Side-chain chemistry of a nanobody against a ribonuclease P protein

How can a binder fit a surface where acidic, basic and apolar side chains lie close together, so that a charge suiting one neighbor may repel the next? A largely helical site on the ribonuclease P protein component from Microbacteriaceae poses this problem.

Target sequence: MLAKANRITSADDYRVIVRRGAKVAGAHTVSYLRSRESGTDARFGFIVSKKVGTAVRRNLVRRRLKAVCHEALGDGVCDVDVVVRALPSASAADWNEIRAEVLNALERRRARASIDAASQKGE

Starting nanobody (VHH): QLQLVESGGGLVQAGGSLRLSCTASGSYAGMGWFRQGPGKEREFVAYIFLRTGTTYYADSVKGRFTISRDNAKNTLYLQMNSLKSEDTAVYYCAALPRFSRSNKLVWGKGTRVTVSS

Predicted starting complex, target first:
Amino acid sequence: MLAKANRITSADDYRVIVRRGAKVAGAHTVSYLRSRESGTDARFGFIVSKKVGTAVRRNLVRRRLKAVCHEALGDGVCDVDVVVRALPSASAADWNEIRAEVLNALERRRARASIDAASQKGE
Amino acid sequence: QLQLVESGGGLVQAGGSLRLSCTASGSYAGMGWFRQGPGKEREFVAYIFLRTGTTYYADSVKGRFTISRDNAKNTLYLQMNSLKSEDTAVYYCAALPRFSRSNKLVWGKGTRVTVSS
């Protein structure tokens, strides 16, 4: 279960992250990432539109995405706000495909930040 | 505690091959290799995301170097083929801890690779 402290609850935050965050598009999801100050936790938000399917189906997709983000917290993902948008194809997609693309998006961001800092890129 | 120990460095002729190893204690989200040549800044070489196996390489080594991990031995490898003199460097194993609230890498002490012509 994704803890309340790790959830994005502000409509303004959702709007800003989707508008200005770094975008990572996959086959079944789009992730929007906004850096937070060093030493902060990660926060997650989810957008599952009516095009994904019925309320039951949308709730299932939302629950699965929350579980993936909970895994990412255990991997050490931090210093970031992430909004994950489910695309219509997510309702029929293999869960392992959705899980892998979301985890890779989050890890790629974390690894890139660490690699850039260690290589002193962006100076 | 948390330790990374490199081995496998040495002297090799240009065109040759060498395999570096890094044994790790602790739990990591990803591991990789960096190198620092004489008079140069440290640069990224390769990285592997341990949960999915996804790999990333610097353009300068793509196609020649392969990063891999032996899950049973908790050991990271860097297979270096078609070595060039510009590959001469101290190679560092590095890792991202899983349960850290930080994106800072943990570093090994390095192993020297010298490529002679």
């Amino acid at each position: 279960m994704l803890a309340k402290a790790n959830r994005i609850t502000s409509a303004d935050d959702y709007r800003v992250i989707v508008r200005r965050g770094a975008k990572v598009a996959g086959a079944h999801t789009v992730s929007y990432l906004r850096s937070r100050e060093s030493g902060t936790d990660a926060r997650f938000g989810f957008i599952v539109s009516k095009k994904v399917g019925t309320a039951v189906r949308r709730n299932l997709v939302r629950r699965r995405l929350k579980a993936v983000c909970h895994e990412a917290l255990g991997d050490g993902v931090c210093d970031v706000d992430v909004v994950v948008r489910a695309l219509p194809s997510a309702s029929a997609a293999d869960w392992n495909e959705i899980r892998a693309e979301v985890l890779n998006a989050l890890e790629r961001r974390r690894a890139r930040a660490s690699i850039d800092a260690a290589s002193q890129k962006g100076e | 505690q948390l330790q990374l120990v490199e081995s496998g460095g040495g002297l090799v002729q240009a065109g040759g091959s060498l395999r570096l190893s890094c044994t790790a204690s602790g739990s990591y989200a990803g591991m990789g290799w960096f190198r620092q040549g004489p008079g140069k800044e440290r640069e990224f070489v390769a990285y592997i995301f341990l949960r999915t196996g996804t790999t990333y390489y610097a353009d300068s080594v793509k196609g020649r170097f392969t990063i891999s991990r032996d899950n049973a031995k908790n050991t990271l490898y860097l297979q270096m083929n078609s070595l060039k003199s510009e590959d001469t460097a101290v190679y560092y194993c590095a890792a991202l801890p899983r349960f850290s609230r930080s994106n800072k890498l943990v570093w090994g002490k390095g192993t020297r690779v010298t490529v002679s012509s």

Nothing here is measured in an assay: structures and effects on binding are all predictions. Numbering runs sequentially along each chain, without an antibody scheme, and residues are the binder's unless assigned to the target. Each variant is built on and compared with the reference, the best design so far.

1. Q: How does p.Tyr56Gln + p.Arg101Asn + p.Ser102Trp compare with the start? A: It scores far below. Asn101 loses the salt bridge to target Asp41, and Gln56 only grazes target Arg108, where tyrosine packs. Trp102 adds packing on target Val77, Cys78, Asp79 and Arg110, apparently without compensating.

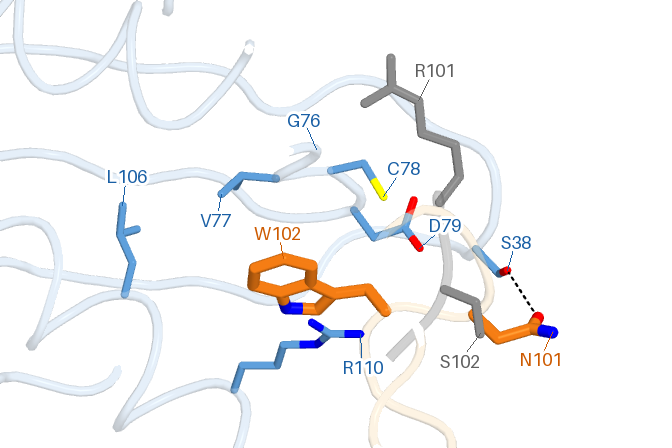
Changes p.Ser102Trp and p.Arg101Asn near target Cys78, Asp79 and Arg110, with old side chains gray, new ones orange and target residues blue. Throughout, dashed lines are the polar contacts of just the one model drawn; only those that persist from model to model count as bonds in the text.

2. Q: What does p.Tyr56Met + p.Leu105Asn do? A: It is expected to help, and becomes the reference. In a shifted pose, Met56 keeps the contact with target Arg108 and adds target Ala111. Asn105 replaces packing on target Ser114 with a hydrogen bond, plausibly a better match for a hydroxyl.

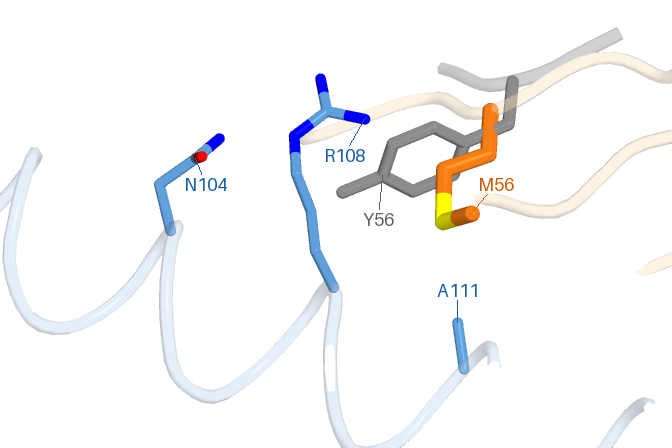
Change p.Tyr56Met beside target Arg108 and Ala111.

3. Q: How does p.Met56Tyr + p.Asn105Gln fare? A: The calculation disfavors it. Tyr56 has the same packing partners as methionine, but the longer Gln105 misses the hydrogen bond to target Ser114. Thr54 also loses contacts with target Glu107 and Arg108.

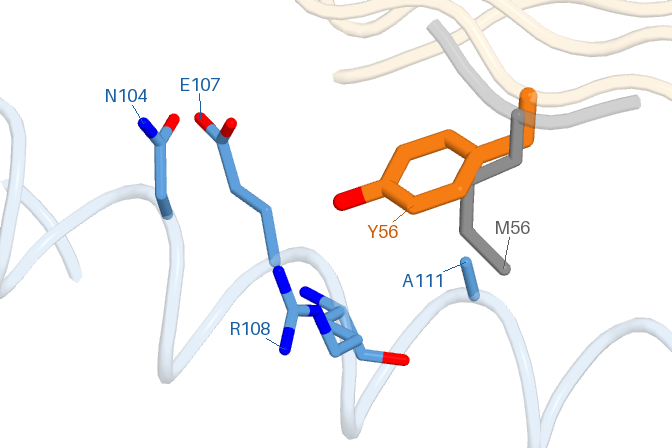
Change p.Met56Tyr beside target Glu107, Arg108 and Ala111.

4. Q: What follows from p.Arg51Tyr + p.Arg98Trp? A: A much weaker binder is expected. Salt bridges to target Glu71 and Asp75 vanish, along with the backbone bond from position 98 to target Gly76. Both rings find packing in a shifted pose, and Tyr51 hydrogen-bonds to target Asp75, but neither supplies a countercharge.

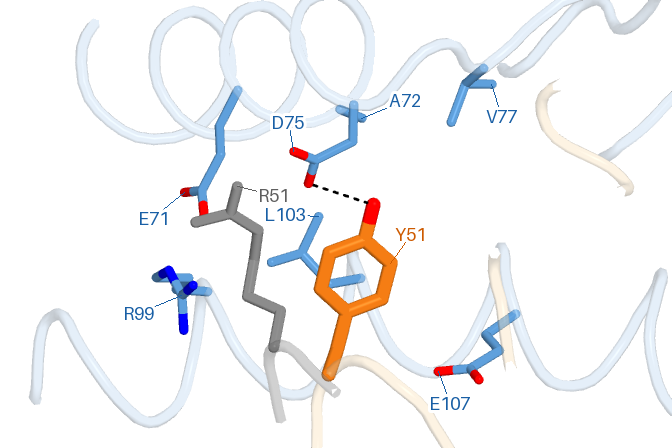
Change p.Arg51Tyr among target Glu71, Asp75 and Leu103.

5. Q: What is predicted for p.Leu96Asp + p.Asn103Asp? A: It is predicted to be strongly deleterious. In the reference, both positions contact target Arg110 and Ser114. The variant has no reliable placement, so a cost for burying two carboxylates is only a conjecture.

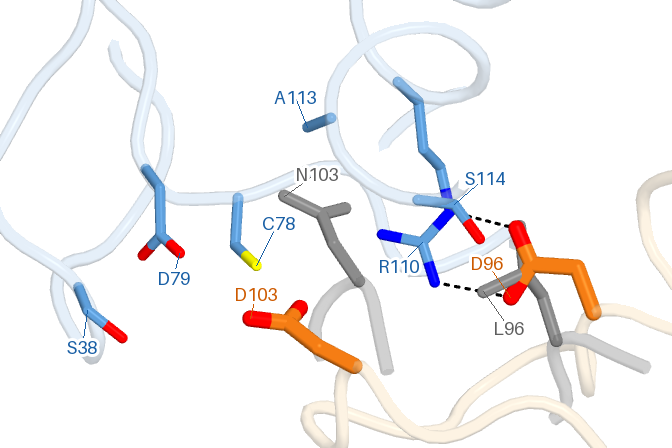
Changes p.Asn103Asp and p.Leu96Asp near target Arg110 and Ser114.

6. Q: Where does p.Thr55Val + p.Pro97Leu stand? A: It scores about level with the reference and is not kept. Position 55 bonds to target Arg108 through its backbone, which valine preserves. Leu97 gains a backbone bond to target Arg110 without evident benefit.

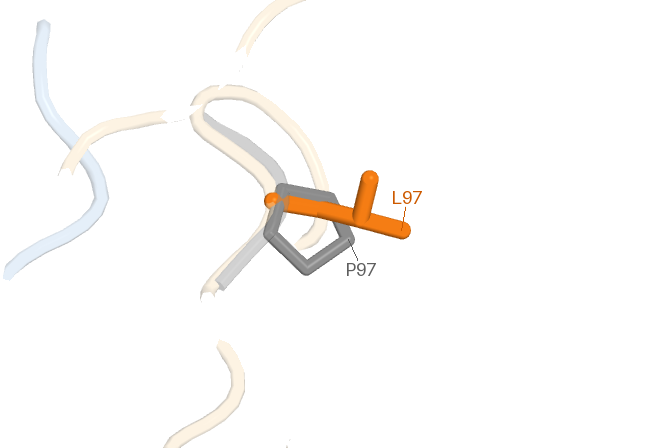
Change p.Pro97Leu, with no target residue near enough to draw.

7. Q: Does p.Met56Gln + p.Arg101Met help or hurt? A: It is expected to hurt. Polar Gln56 gives up most of the packing on target Arg108 and Ala111. Met101 still rests against target Asp41 but, being uncharged, cannot form the salt bridge.

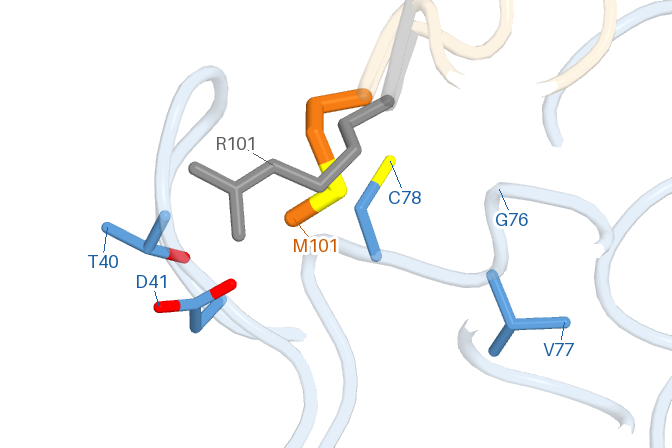
Change p.Arg101Met beside target Asp41 and Cys78.

8. Q: What is the effect of p.Tyr47Asn + p.Arg51Met? A: It is predicted to be neutral, and the reference stays. Position 47 makes little contact either way. Met51 packs against target Glu71, Asp75 and Leu103; losing two salt bridges may be offset by removing a positive charge near target Arg99.

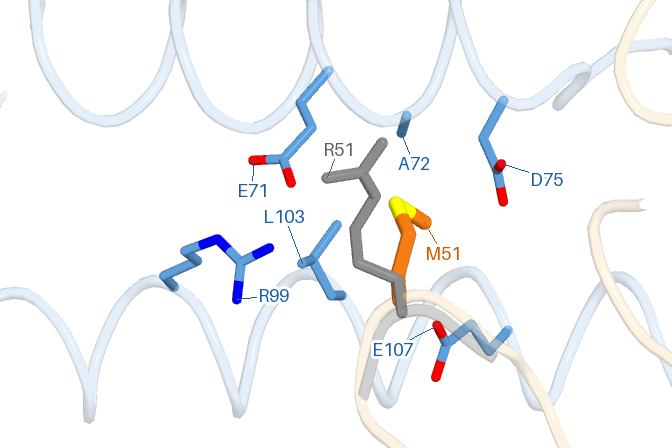
Change p.Arg51Met among target Glu71, Asp75 and Arg99.

9. Q: How is p.Arg51Leu + p.Leu96Phe judged? A: The calculation strongly disfavors it. The pose moves, with Leu51 retaining only target Leu103, and Phe96 only target Ser114. Since variant 8 tolerates losing Arg51, the bulky ring at 96 is a suspect, though its effect is not isolated.

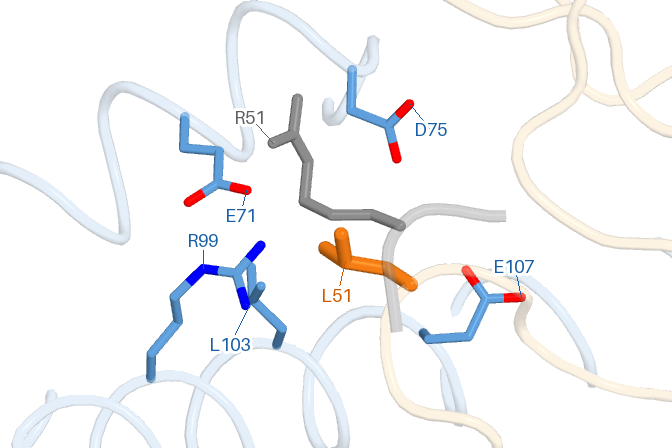
Change p.Arg51Leu near target Asp75 and Leu103.

10. Q: What happens with p.Leu50Ala + p.Thr54Asn + p.Leu96Val? A: It scores below the reference. Position 50 has no lasting contact either way. Asn54 keeps the bond to target Asn104 but loses target Glu107 and Arg108, while the shorter Val96 scarcely reaches target Arg110 and Ser114.

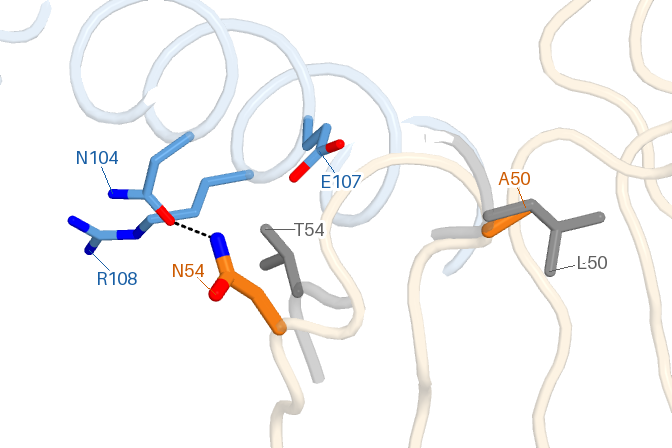
Changes p.Thr54Asn and p.Leu50Ala with target Asn104, Glu107 and Arg108.

11. Q: How does p.Ala29Arg + p.Leu96Asp + p.Arg98Lys perform? A: It is expected to be a weaker binder. Asp96 gains a salt bridge to target Arg110, but Arg29 brings a like charge close to that same residue. Lys98 fails to keep the bridge to target Asp75, suggesting that charge alone is insufficient there, and Arg51 loses its bridges too.

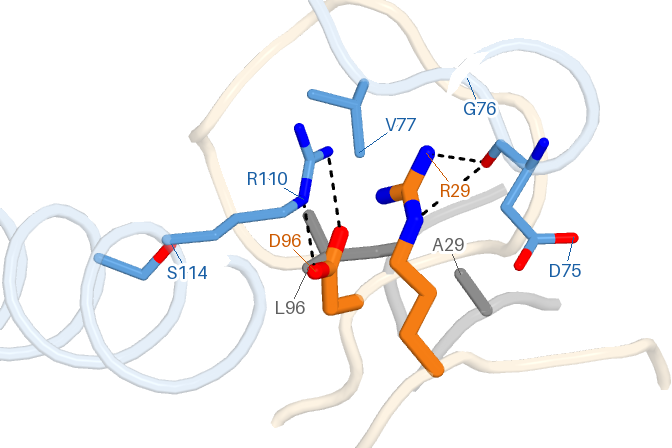
Changes p.Ala29Arg and p.Leu96Asp near target Asp75 and Arg110.

12. Q: What comes of p.Phe49Pro + p.Leu96Tyr? A: It scores far below the reference. No dependable complex emerges. Proline removes the ring that lies against target Glu107 and Ala111 and may distort the backbone, while tyrosine may crowd position 96.

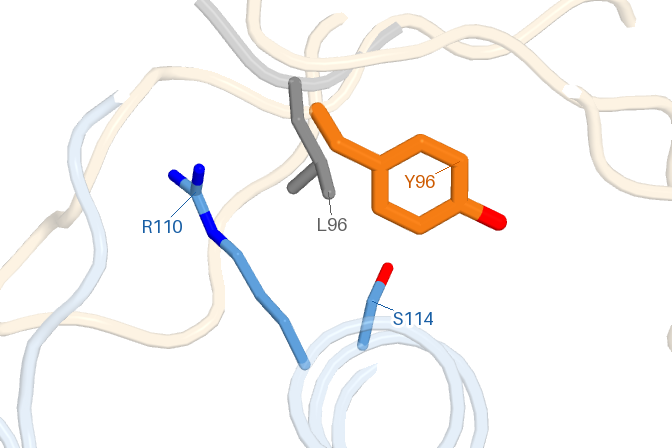
Change p.Leu96Tyr laid onto the reference pose, beside target Arg110 and Ser114.

13. Q: What does p.Arg101Leu + p.Asn105Gln bring? A: It is expected to hurt considerably. Here Gln105 does keep the hydrogen bond to target Ser114. The likelier cause is therefore Leu101, which forfeits the salt bridge to target Asp41 and merely brushes that loop.

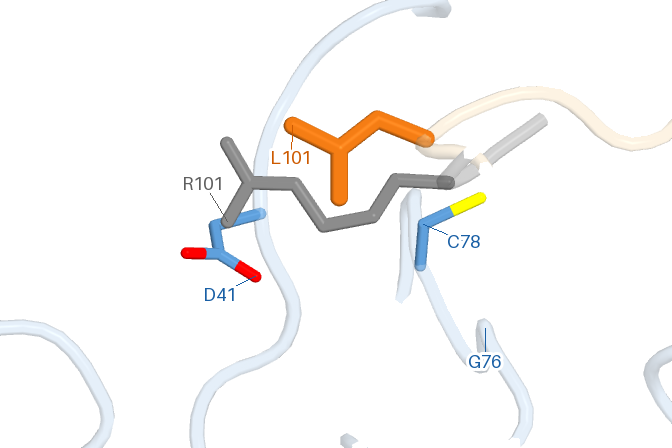
Change p.Arg101Leu near target Asp41, Gly76 and Cys78.

14. Q: How does p.Phe49Lys + p.Thr54Glu + p.Arg98Asp compare? A: It is strongly disfavored by the calculation. Its placement is too uncertain for new contacts to be read. In the old arrangement, Glu54 would face target Glu107 and Asp98 would face target Asp75, suggesting repulsion on top of the lost ring at 49.

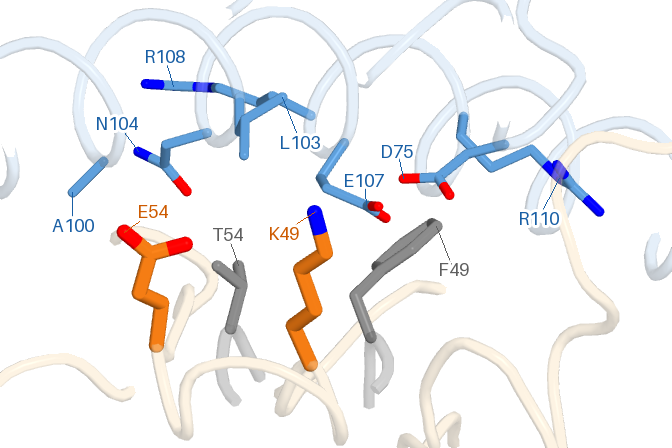
Changes p.Phe49Lys and p.Thr54Glu near target Asn104, Glu107 and Arg108.

15. Q: What is the result of p.Arg51Ala + p.Phe99Gly? A: The calculation favors it, and it becomes the reference. Ala51 gives up two salt bridges but removes the like charge beside target Arg99. Gly99 replaces a scarcely engaged ring and bonds backbone to backbone with target Gly74 and Asp75, perhaps through added flexibility. Ser100 also gains a hydrogen bond to target Arg110.

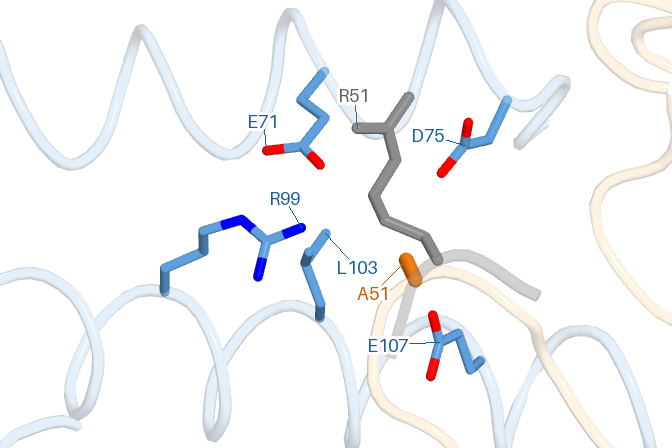
Change p.Arg51Ala among target Glu71, Asp75 and Arg99.

16. Q: Where does p.Ala51Arg + p.Gly99Phe + p.Asn105Leu land? A: It scores far below the reference. Arg51 recovers its salt bridges along with its proximity to target Arg99. Phe99 loses the backbone bond to target Asp75, and apolar Leu105 can only pack against target Ser114, where asparagine hydrogen-bonds.

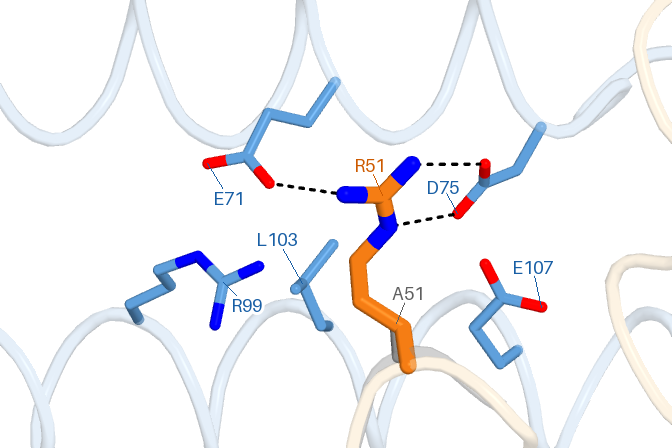
Change p.Ala51Arg among target Glu71, Asp75 and Arg99.

17. Q: How does p.Gly30Met + p.Leu96Ile + p.Asn103Pro fare? A: It is predicted to be beneficial, and all three changes are kept. Met30 reaches target Arg110 and Ala111, where glycine makes no steady contact. Pro103 retains the backbone bond to target Ser114 and extends packing from target Ala113 to Ala117. These gains may outweigh the looser contact of Ile96.

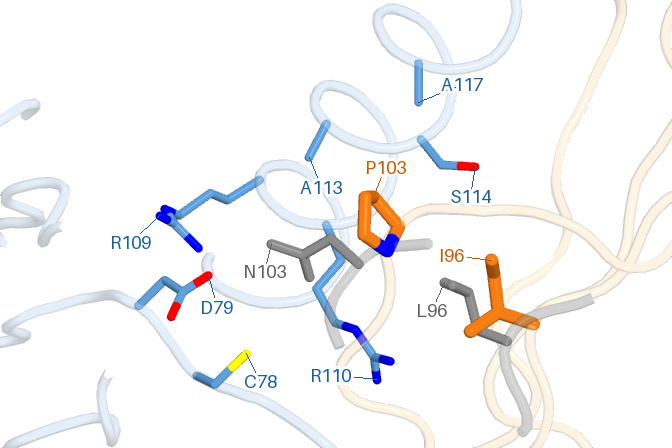
Changes p.Asn103Pro and p.Leu96Ile near target Arg110, Ser114 and Ala117.

18. Q: What does p.Phe49Glu + p.Ala51Asp + p.Arg98His do? A: It is expected to be a much weaker binder. No trustworthy pose is found. Two new carboxylates near target Glu107, Glu71 and Asp75 could be repelled, and mostly neutral histidine probably cannot sustain the bridge to target Asp75.

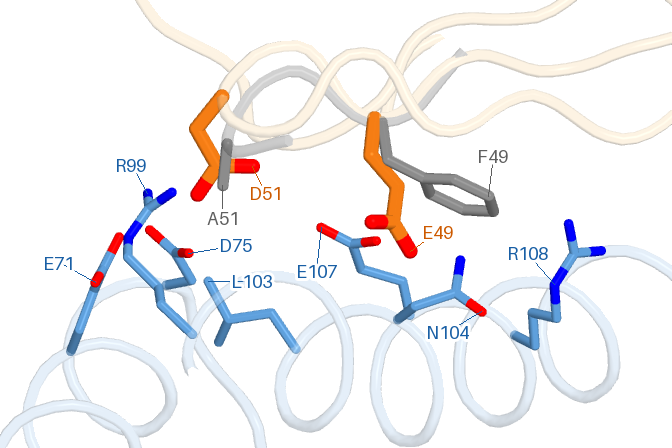
Changes p.Ala51Asp and p.Phe49Glu near target Glu71, Asp75 and Glu107.

19. Q: What follows from p.Ala29Gln + p.Phe49Lys + p.Thr52Asn? A: It is predicted to be highly deleterious. The new contacts are unknown because the variant cannot be placed reliably. Losing Phe49, and the fit of Thr52 against target Leu103 and Glu107, is a plausible explanation.

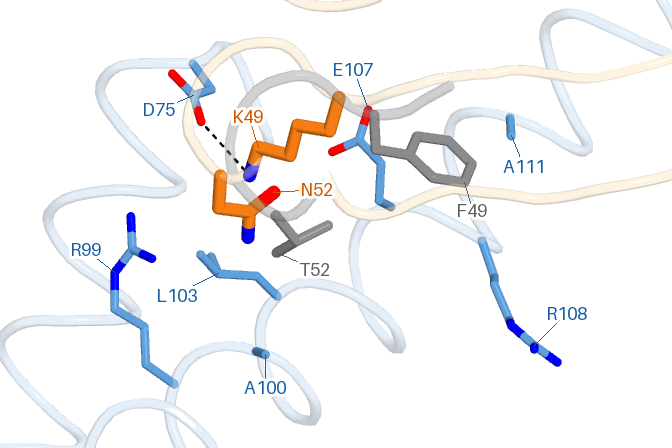
Changes p.Phe49Lys and p.Thr52Asn near target Leu103, Glu107 and Ala111.

The best design is variant 17, which scores far above the start and has a confidently predicted interface. It carries p.Gly30Met + p.Arg51Ala + p.Tyr56Met + p.Leu96Ile + p.Phe99Gly + p.Asn103Pro + p.Leu105Asn.

Final sequence: QLQLVESGGGLVQAGGSLRLSCTASGSYAMMGWFRQGPGKEREFVAYIFLATGTTMYADSVKGRFTISRDNAKNTLYLQMNSLKSEDTAVYYCAAIPRGSRSPKNVWGKGTRVTVSS

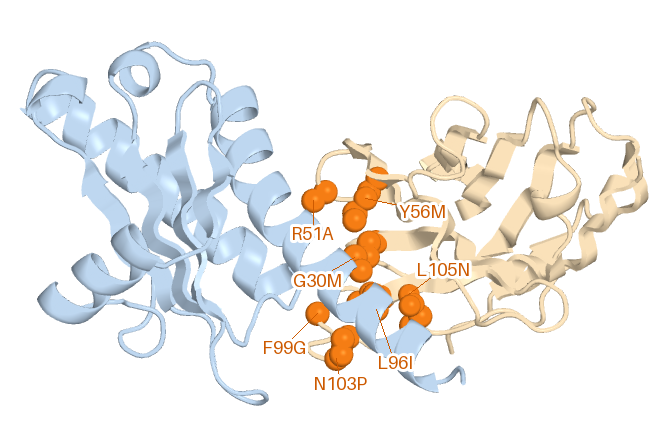
The final complex, with the target pale blue, the binder pale orange and side chains that differ from the start as orange spheres.

The predictions favor apolar packing along the target helix from Glu107 to Ala118, supplied by binder Met30, Phe34, Phe44, Tyr47, Phe49, Met56, Pro103 and Trp107. Short polar side chains add hydrogen bonds: Thr52 to target Glu107, Thr54 to target Asn104 and Asn105 to target Ser114. Arginine is favored at 98 and 101, opposite target Asp75 and Asp41, but appears dispensable at 51, where target Arg99 is close and alanine serves. Glycine at binder position 99 suits backbone pairing with target Asp75.

The predictions disfavor variants that replace Phe49 or Arg101, put aromatic rings or aspartate at 96, or set acids opposite the target's acidic residues. Because the changes come in groups, each single-position preference remains an inference.